The target is an acetyltransferase from Methanocella sp. CWC-04.

Target sequence: MLQQDAGNACTYFKRRTTGIISNVLGDYYITQHMRTYILRASGMRLGKGVRIRAPMHVERPDRLTIGESSFINREVYIDNTAAPVHIGKNVIIGFRTSITTSSHDPRSRDMEGRAITIGDDVWIGACATILPGIKIGDGAVVAGGAVITKDVEPYTMVGGVPARPIKSLRDDQ

Starting binder: SEEERERAFDALVNIFDESPEVRAEIESGPSAEEIVRELRKLYRALNRGERNSPGFREALRRLRAYPPFARFLSDLD

Predicted complex (target, then binder):
Amino acid sequence: MLQQDAGNACTYFKRRTTGIISNVLGDYYITQHMRTYILRASGMRLGKGVRIRAPMHVERPDRLTIGESSFINREVYIDNTAAPVHIGKNVIIGFRTSITTSSHDPRSRDMEGRAITIGDDVWIGACATILPGIKIGDGAVVAGGAVITKDVEPYTMVGGVPARPIKSLRDDQ
Amino acid sequence: SEEERERAFDALVNIFDESPEVRAEIESGPSAEEIVRELRKLYRALNRGERNSPGFREALRRLRAYPPFARFLSDLD
């Protein structure tokens, strides 16, 4: 086990251990209520009705916010060592999607990170990759396998590697 | 039941990932806006426990009009 900060070693171990327990127990052994309780103890800010499938790998649970009624599928990986990740309400993130805020040394608090913001009502398919600094607008749809290298406009479907607009999803509610 | 709700929820959240035919209809077809709108209605209704509401049933009926959805939405009844 690597220690990142001498002044925070106890907190780091507690957060790592709590995350491991949540992942090992899996969906068949505990309810979503118990899972979110455990993850909130790690510092993760979770809105009402958030559902998370194990395993979810988060480098800094205390820098992750997930809005109400959002769903995170299994094997999602979030490297938020350098900057926070915010996920809005009613978001679906497909399995094995990767979200990365930095390529910098995670042991330095002086390193600039690039925060990632995912808006409300976003649907992200399986195996997508979200790069540092990306903003995904409300109501966007990210096709499975896409690599997001630029911000995604609200109510826009994008796909591919690198992702490009496929269709407008705006209007006519 | 809770088990039925969980099964319905699983079917919905995985639909993009497990059905190439659904992906093709959304990505290549002319109806993407309507399909996404109705999928969102189903998602929100399942989160609220409103599986039997008229709005839920209407959204489901509209989506089943697209053949790729019929067999992947059967658990939402």

All structures and binding outcomes here are computed, and none has been checked by experiment.

The first step applies Asp17Asn/Arg23Glu to the starting binder, the initial template. Binding-wise, this variant is predicted to be severely impaired. In the template, Asp17 on helix 1 rests against the target's Ala126 and hydrogen-bonds to its backbone, while Arg23 on helix 2 only grazes the target's Gly144. Removing one charge and reversing the other leaves no reliable binding arrangement, and the two effects cannot be separated.

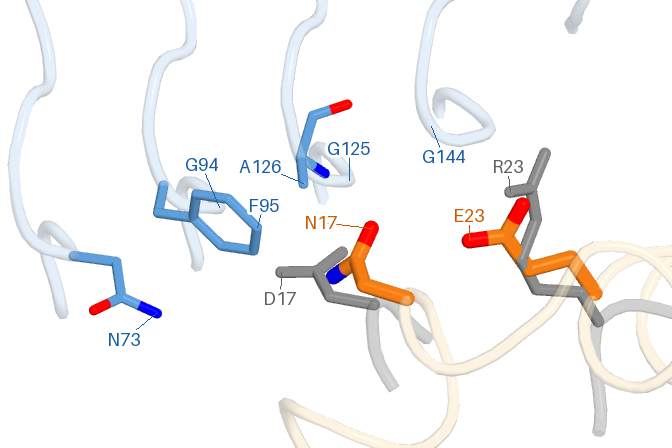
Asp17Asn/Arg23Glu near the target's Ala126 and Gly144, with old side chains gray, new ones orange and target residues blue. Dashes in these pictures mark polar contacts in a single prediction; some don't hold up in repeat predictions, and the text doesn't count them.

Think of Val13Ile/Asp17Asn as a large downgrade to predicted binding. Val13 on helix 1 sits against the target's Phe71 and Ile92, and isoleucine adds a carbon there. The variant has no dependable placement. Both steps so far include Asn17, suggesting that this template relies on the charged aspartate to bond with the target's backbone. The template stays.

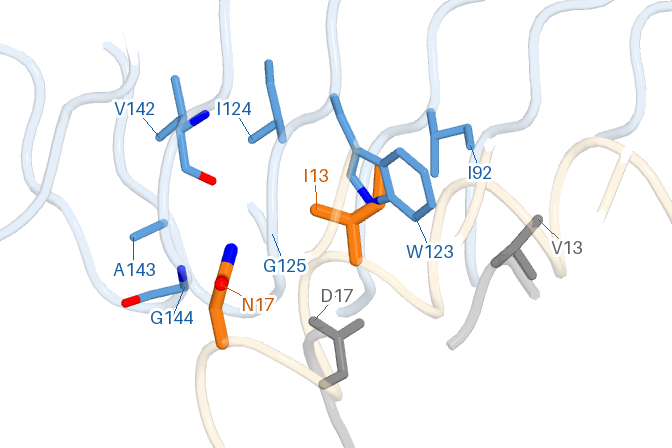
Val13Ile/Asp17Asn near the target's Ile92, Trp123 and Gly125.

With Arg23Glu/Glu33Arg in place, modelled binding is stronger than for the template. Glu23 gains a hydrogen bond to the backbone of the target's Gly144. On helix 3, Glu33 lay uncomfortably near the target's similarly charged Asp171. Arg33 removes that repulsion, still leans on the target's Leu169, and hydrogen-bonds to the backbone of its Ser168 and Arg170. Elsewhere, the binder's Asp17 and Glu27 gain hydrogen bonds to the target's Asn73 and Lys167, respectively, while the binder's Asn47 loses one to the target's Ser69. Either replacement could contribute, and both enter the template.

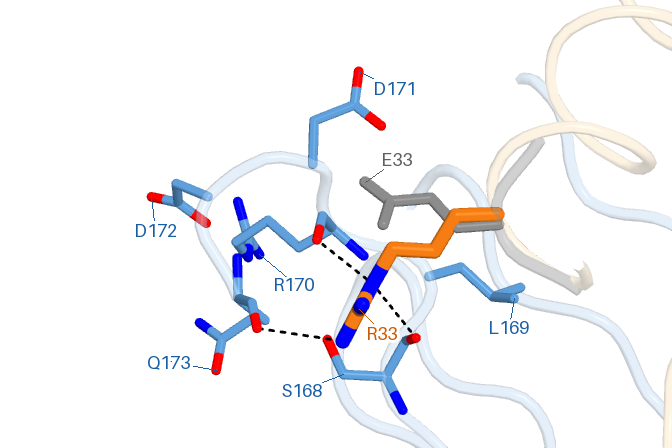
Glu33Arg beside the target's Ser168, Leu169, Arg170 and Asp171.

In the Arg5Asp/Glu6Asp variant, the binder's predicted hold on the target is far weaker. Both helix 1 positions face the target's Arg51, which shares Arg5's charge and forms a salt bridge with Glu6. Two aspartates look complementary, yet no trustworthy complex emerges. The contacts do not explain this, though aspartate's short reach and poor helix-forming tendency may matter.

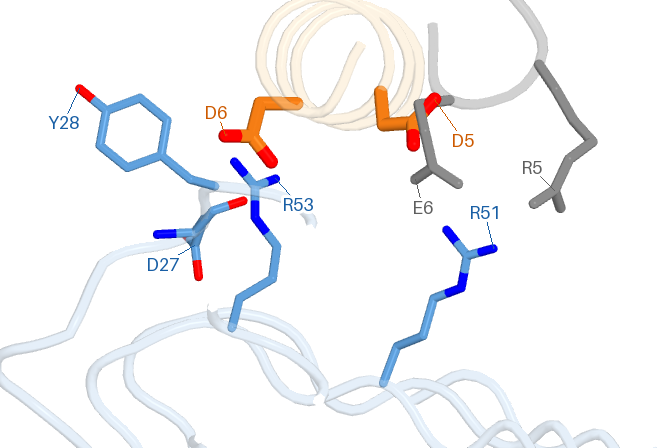
Arg5Asp/Glu6Asp near the target's Arg51 and Arg53.

Binding-wise, the Leu12Val/Phe16Met variant is computed to be badly impaired. Leu12 and Phe16, a turn apart on helix 1, both press against the target's Trp123. Valine is shorter than leucine, and methionine gives up the aromatic ring. Changing both may leave too little cover for the tryptophan, but the variant's position is too uncertain to show this.

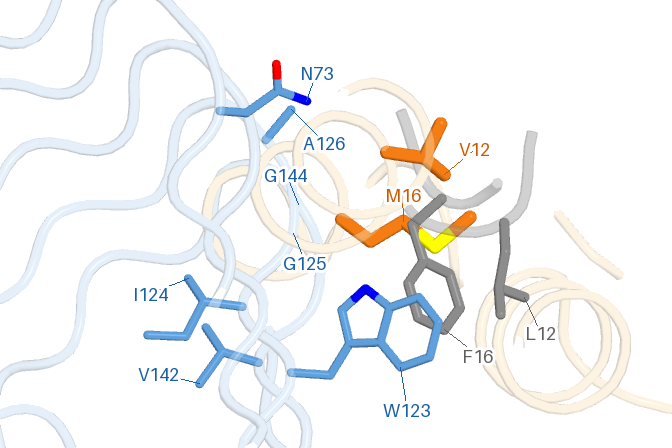
Leu12Val/Phe16Met near the target's Trp123 and Ile124.

Think of Phe16Met/Asp17Asn as an upgrade to predicted binding. Flexible Met16 keeps the contact with the target's Trp123, adds a backbone hydrogen bond to it and reaches its Ile92. Asn17 retains the bond to the target's Asn73 and rests on its Gly94 rather than Phe95. The binder's Glu18 now meets that Phe95 and forms a salt bridge with the target's Arg74. The binder's Ile26 gains contact with Trp123 as its Ile15 loses it, and its Asn14 lets go of Asn73.

Both replacements are carried forward, although each appeared earlier in a poorly rated pair. Their value evidently depends on context: Met16 now has Leu12 beside it, and position 17 already faced the target's Asn73 in this template.

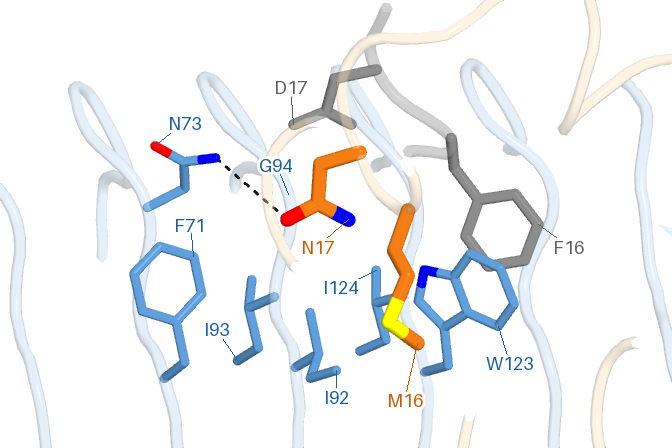
Phe16Met/Asp17Asn among the target's Asn73, Ile92, Gly94 and Trp123.

With Val13Ala/Ile26Ala in place, expected binding is much weaker than for the template. Val13 covers the target's Phe71, and Ile26 on helix 2 spans its Trp123 and Met157. Alanine probably leaves gaps at these hydrophobic contacts, and the binder no longer settles convincingly on the target. Which truncation matters more is unknown.

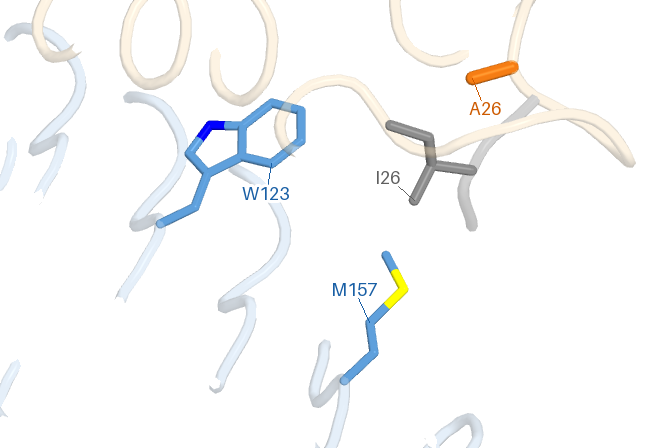
Ile26Ala beside the target's Trp123 and Met157.

In the Val13Ile/Ser74Ala variant, the binder's modelled hold is essentially unchanged. Ile13 keeps the contact with the target's Phe71 and extends to its Ile92, while loop position 74 makes no lasting contact with either side chain. Isoleucine therefore fits at 13 in this background, but the extra contact brings no evident gain, and neither replacement is kept.

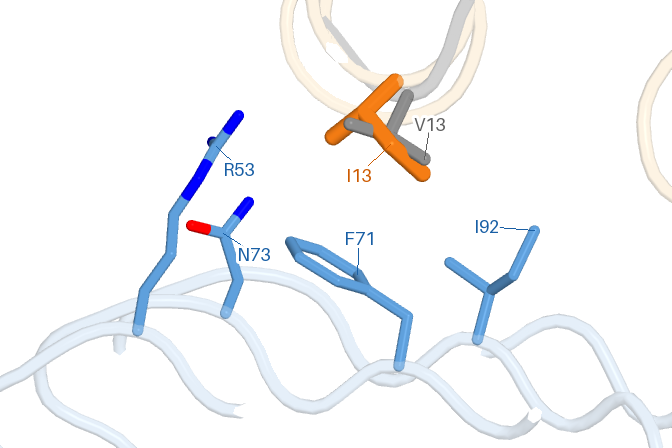
Val13Ile among the target's Arg53, Phe71, Asn73 and Ile92.

Binding-wise, the Arg5Lys/Phe9Ile variant is predicted to be heavily impaired. Lys5 preserves the positive charge near the target's Arg51. Phe9 on helix 1 lies against that arginine and the target's Phe71, partners well suited to a flat aromatic ring. No credible complex is found. Loss of the ring is the likelier cause, though it is not tested alone.

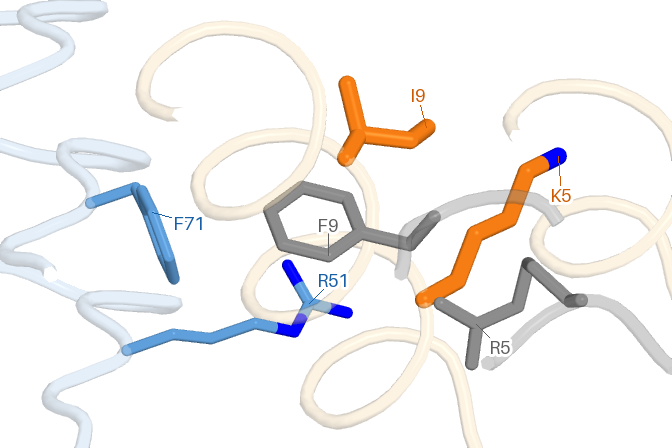
Arg5Lys/Phe9Ile beside the target's Arg51 and Phe71.

Think of Glu18Gln/Gly29Glu as a steep downgrade to computed binding. Glutamine lacks the charge behind Glu18's salt bridge with the target's Arg74. Gly29, in the loop before helix 3, hydrogen-bonds through its backbone to the target's Lys167, and may need glycine's flexibility to do so. Either change could explain why the variant cannot be placed reliably.

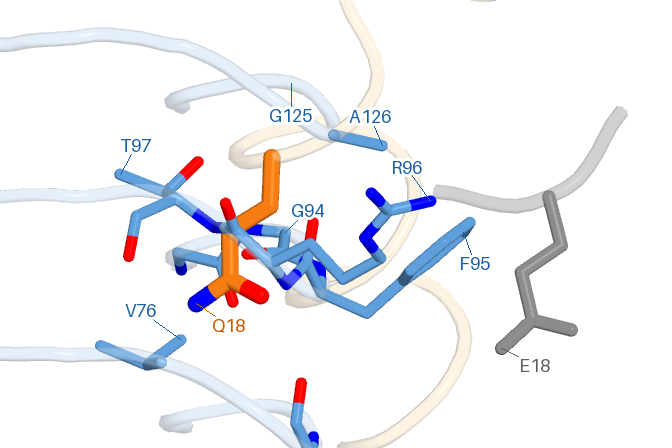
Glu18Gln near the target's Arg74 and Phe95.

With Asn14Asp/Ala32Val in place, predicted binding falls far below the template's. Asn14 on helix 1 hydrogen-bonds to the target's Arg53, which should also suit aspartate. Ala32 on helix 3 nestles against the target's Lys167, where branched valine might crowd the contact or strain the helix. With no settled arrangement to inspect, the cause remains open.

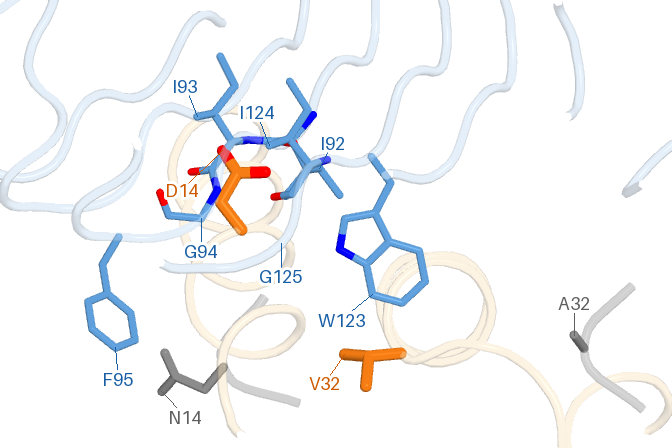
Asn14Asp/Ala32Val, with the target's Ile92, Phe95 and Trp123 drawn.

In the Glu6Ala/Glu27Val variant, the binder's expected hold is about the same. Ala6 gives up the salt bridge with the target's Arg51 and touches its Tyr29. Val27 on helix 2 loses contact with the target's Met157 and Ile166 but keeps the backbone hydrogen bond to its Lys167. Both glutamate side chains thus appear dispensable here, which also suggests that a lost salt bridge alone would not explain the Arg5Asp/Glu6Asp result. The template is retained.

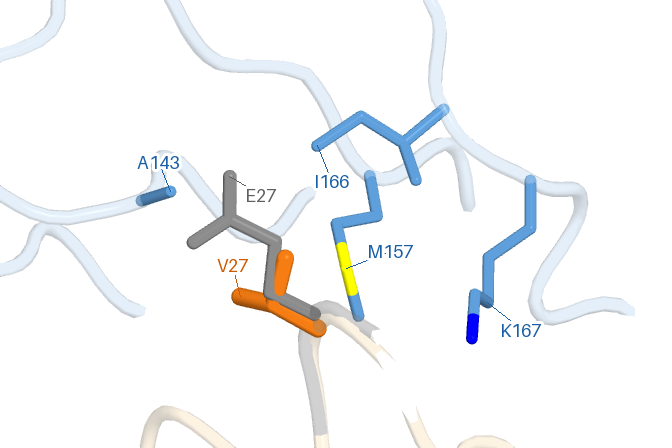
Glu27Val near the target's Met157, Ile166 and Lys167.

Binding-wise, the Asn17Ile/Glu18Gln variant is modelled as greatly impaired. Isoleucine cannot make Asn17's hydrogen bond to the target's Asn73, and glutamine again removes the charge facing its Arg74. Losing two neighboring polar links plausibly explains the absence of a well-defined complex.

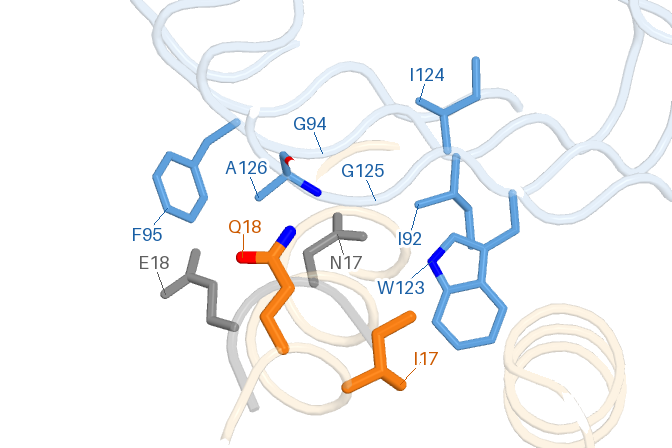
Asn17Ile/Glu18Gln near the target's Gly94, Phe95 and Ala126.

Think of Asn17Leu/Ala24Arg as a major downgrade to predicted binding. Leucine replaces the amide that bonds to the target's Asn73 with a nonpolar group, and the binder's placement becomes unreliable. Ala24 on helix 2 has no persistent target contact, so suspicion falls mainly on position 17, although the bulky new arginine could also interfere.

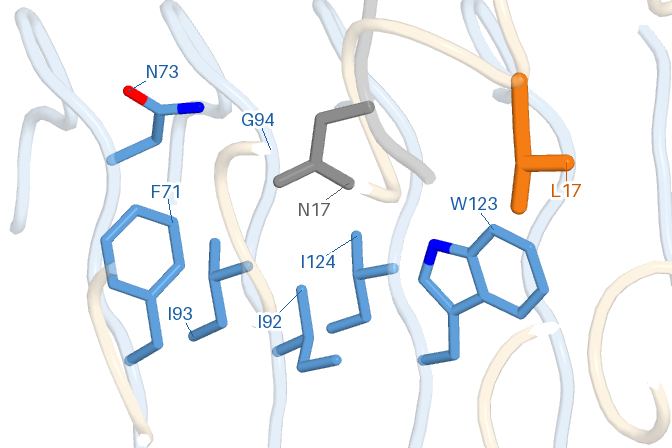
Asn17Leu among the target's Asn73, Ile92 and Gly94.

With Met16Leu/Arg44Glu in place, computed binding is far weaker than for the template. Branched leucine may fit less well than methionine against the target's Ile92 and Trp123. On helix 3, Glu44 puts a negative charge where Arg44 formed a salt bridge with the target's Asp121. Repulsion is a reasonable suspect, but no convincing complex is available to distinguish the two effects.

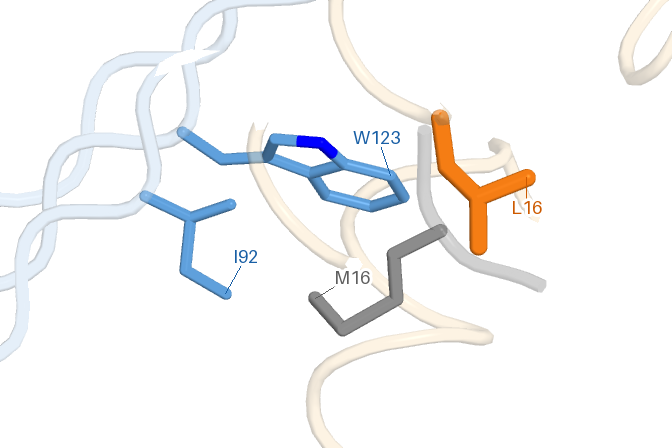
Met16Leu beside the target's Ile92 and Trp123.

In the Ser31Asp/Arg51Met variant, the binder's predicted hold is stronger. Both are binder loop positions without steady target contact, before or after. The only contact gained is between the binder's Glu23 and the target's Ala143, which hardly explains the result. An indirect effect is possible, such as Asp31 stabilizing the start of helix 3. Both replacements are kept.

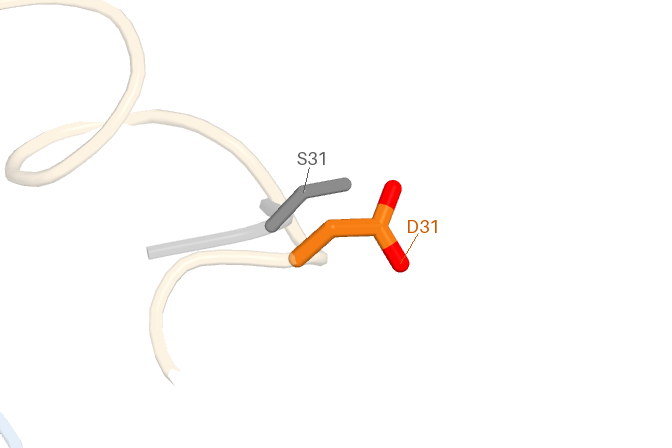
Ser31Asp, with no target residue close enough to be drawn.

This template, carrying Phe16Met/Asp17Asn/Arg23Glu/Ser31Asp/Glu33Arg/Arg51Met, is the best design overall. Its predicted binding is far better than the starting binder's, and its interface is modelled with confidence.

Final binder: SEEERERAFDALVNIMNESPEVEAEIESGPDAREIVRELRKLYRALNRGEMNSPGFREALRRLRAYPPFARFLSDLD

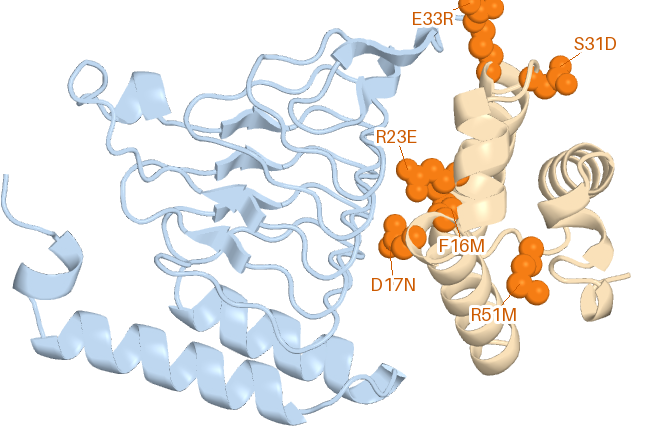
The final complex, with the target pale blue, the binder pale orange and side chains that differ from the start as orange spheres.

The predictions favor a well-filled hydrophobic center. The binder's Leu12, Met16, Ile26 and Leu39 are worth keeping for their contacts with the target's Trp123. The target's Phe71 is best met by an aromatic ring at binder position 9 and valine or isoleucine at 13. The binder's Val36 and Tyr43, never varied, extend this surface to the target's Val141 and Ile92, respectively.

Around that center, the models favor matched polar groups: Asn17 for the target's Asn73, Glu18 for its Arg74, Glu23 for its Gly144 backbone, Arg33 for the backbone near its Asp171, and Arg40 and Arg44 for its Asp121. Small residues at binder positions 29 and 32 suit the approach to the target's Lys167, while positions 6 and 27 appear more forgiving.

The predictions argue against shrinking the central hydrophobic side chains, making position 17 nonpolar, neutralizing Glu18, or facing the target's aspartates with acidic residues. Because every replacement comes paired with another, these preferences are inferences, and a side chain disfavored in one template may be favored in another.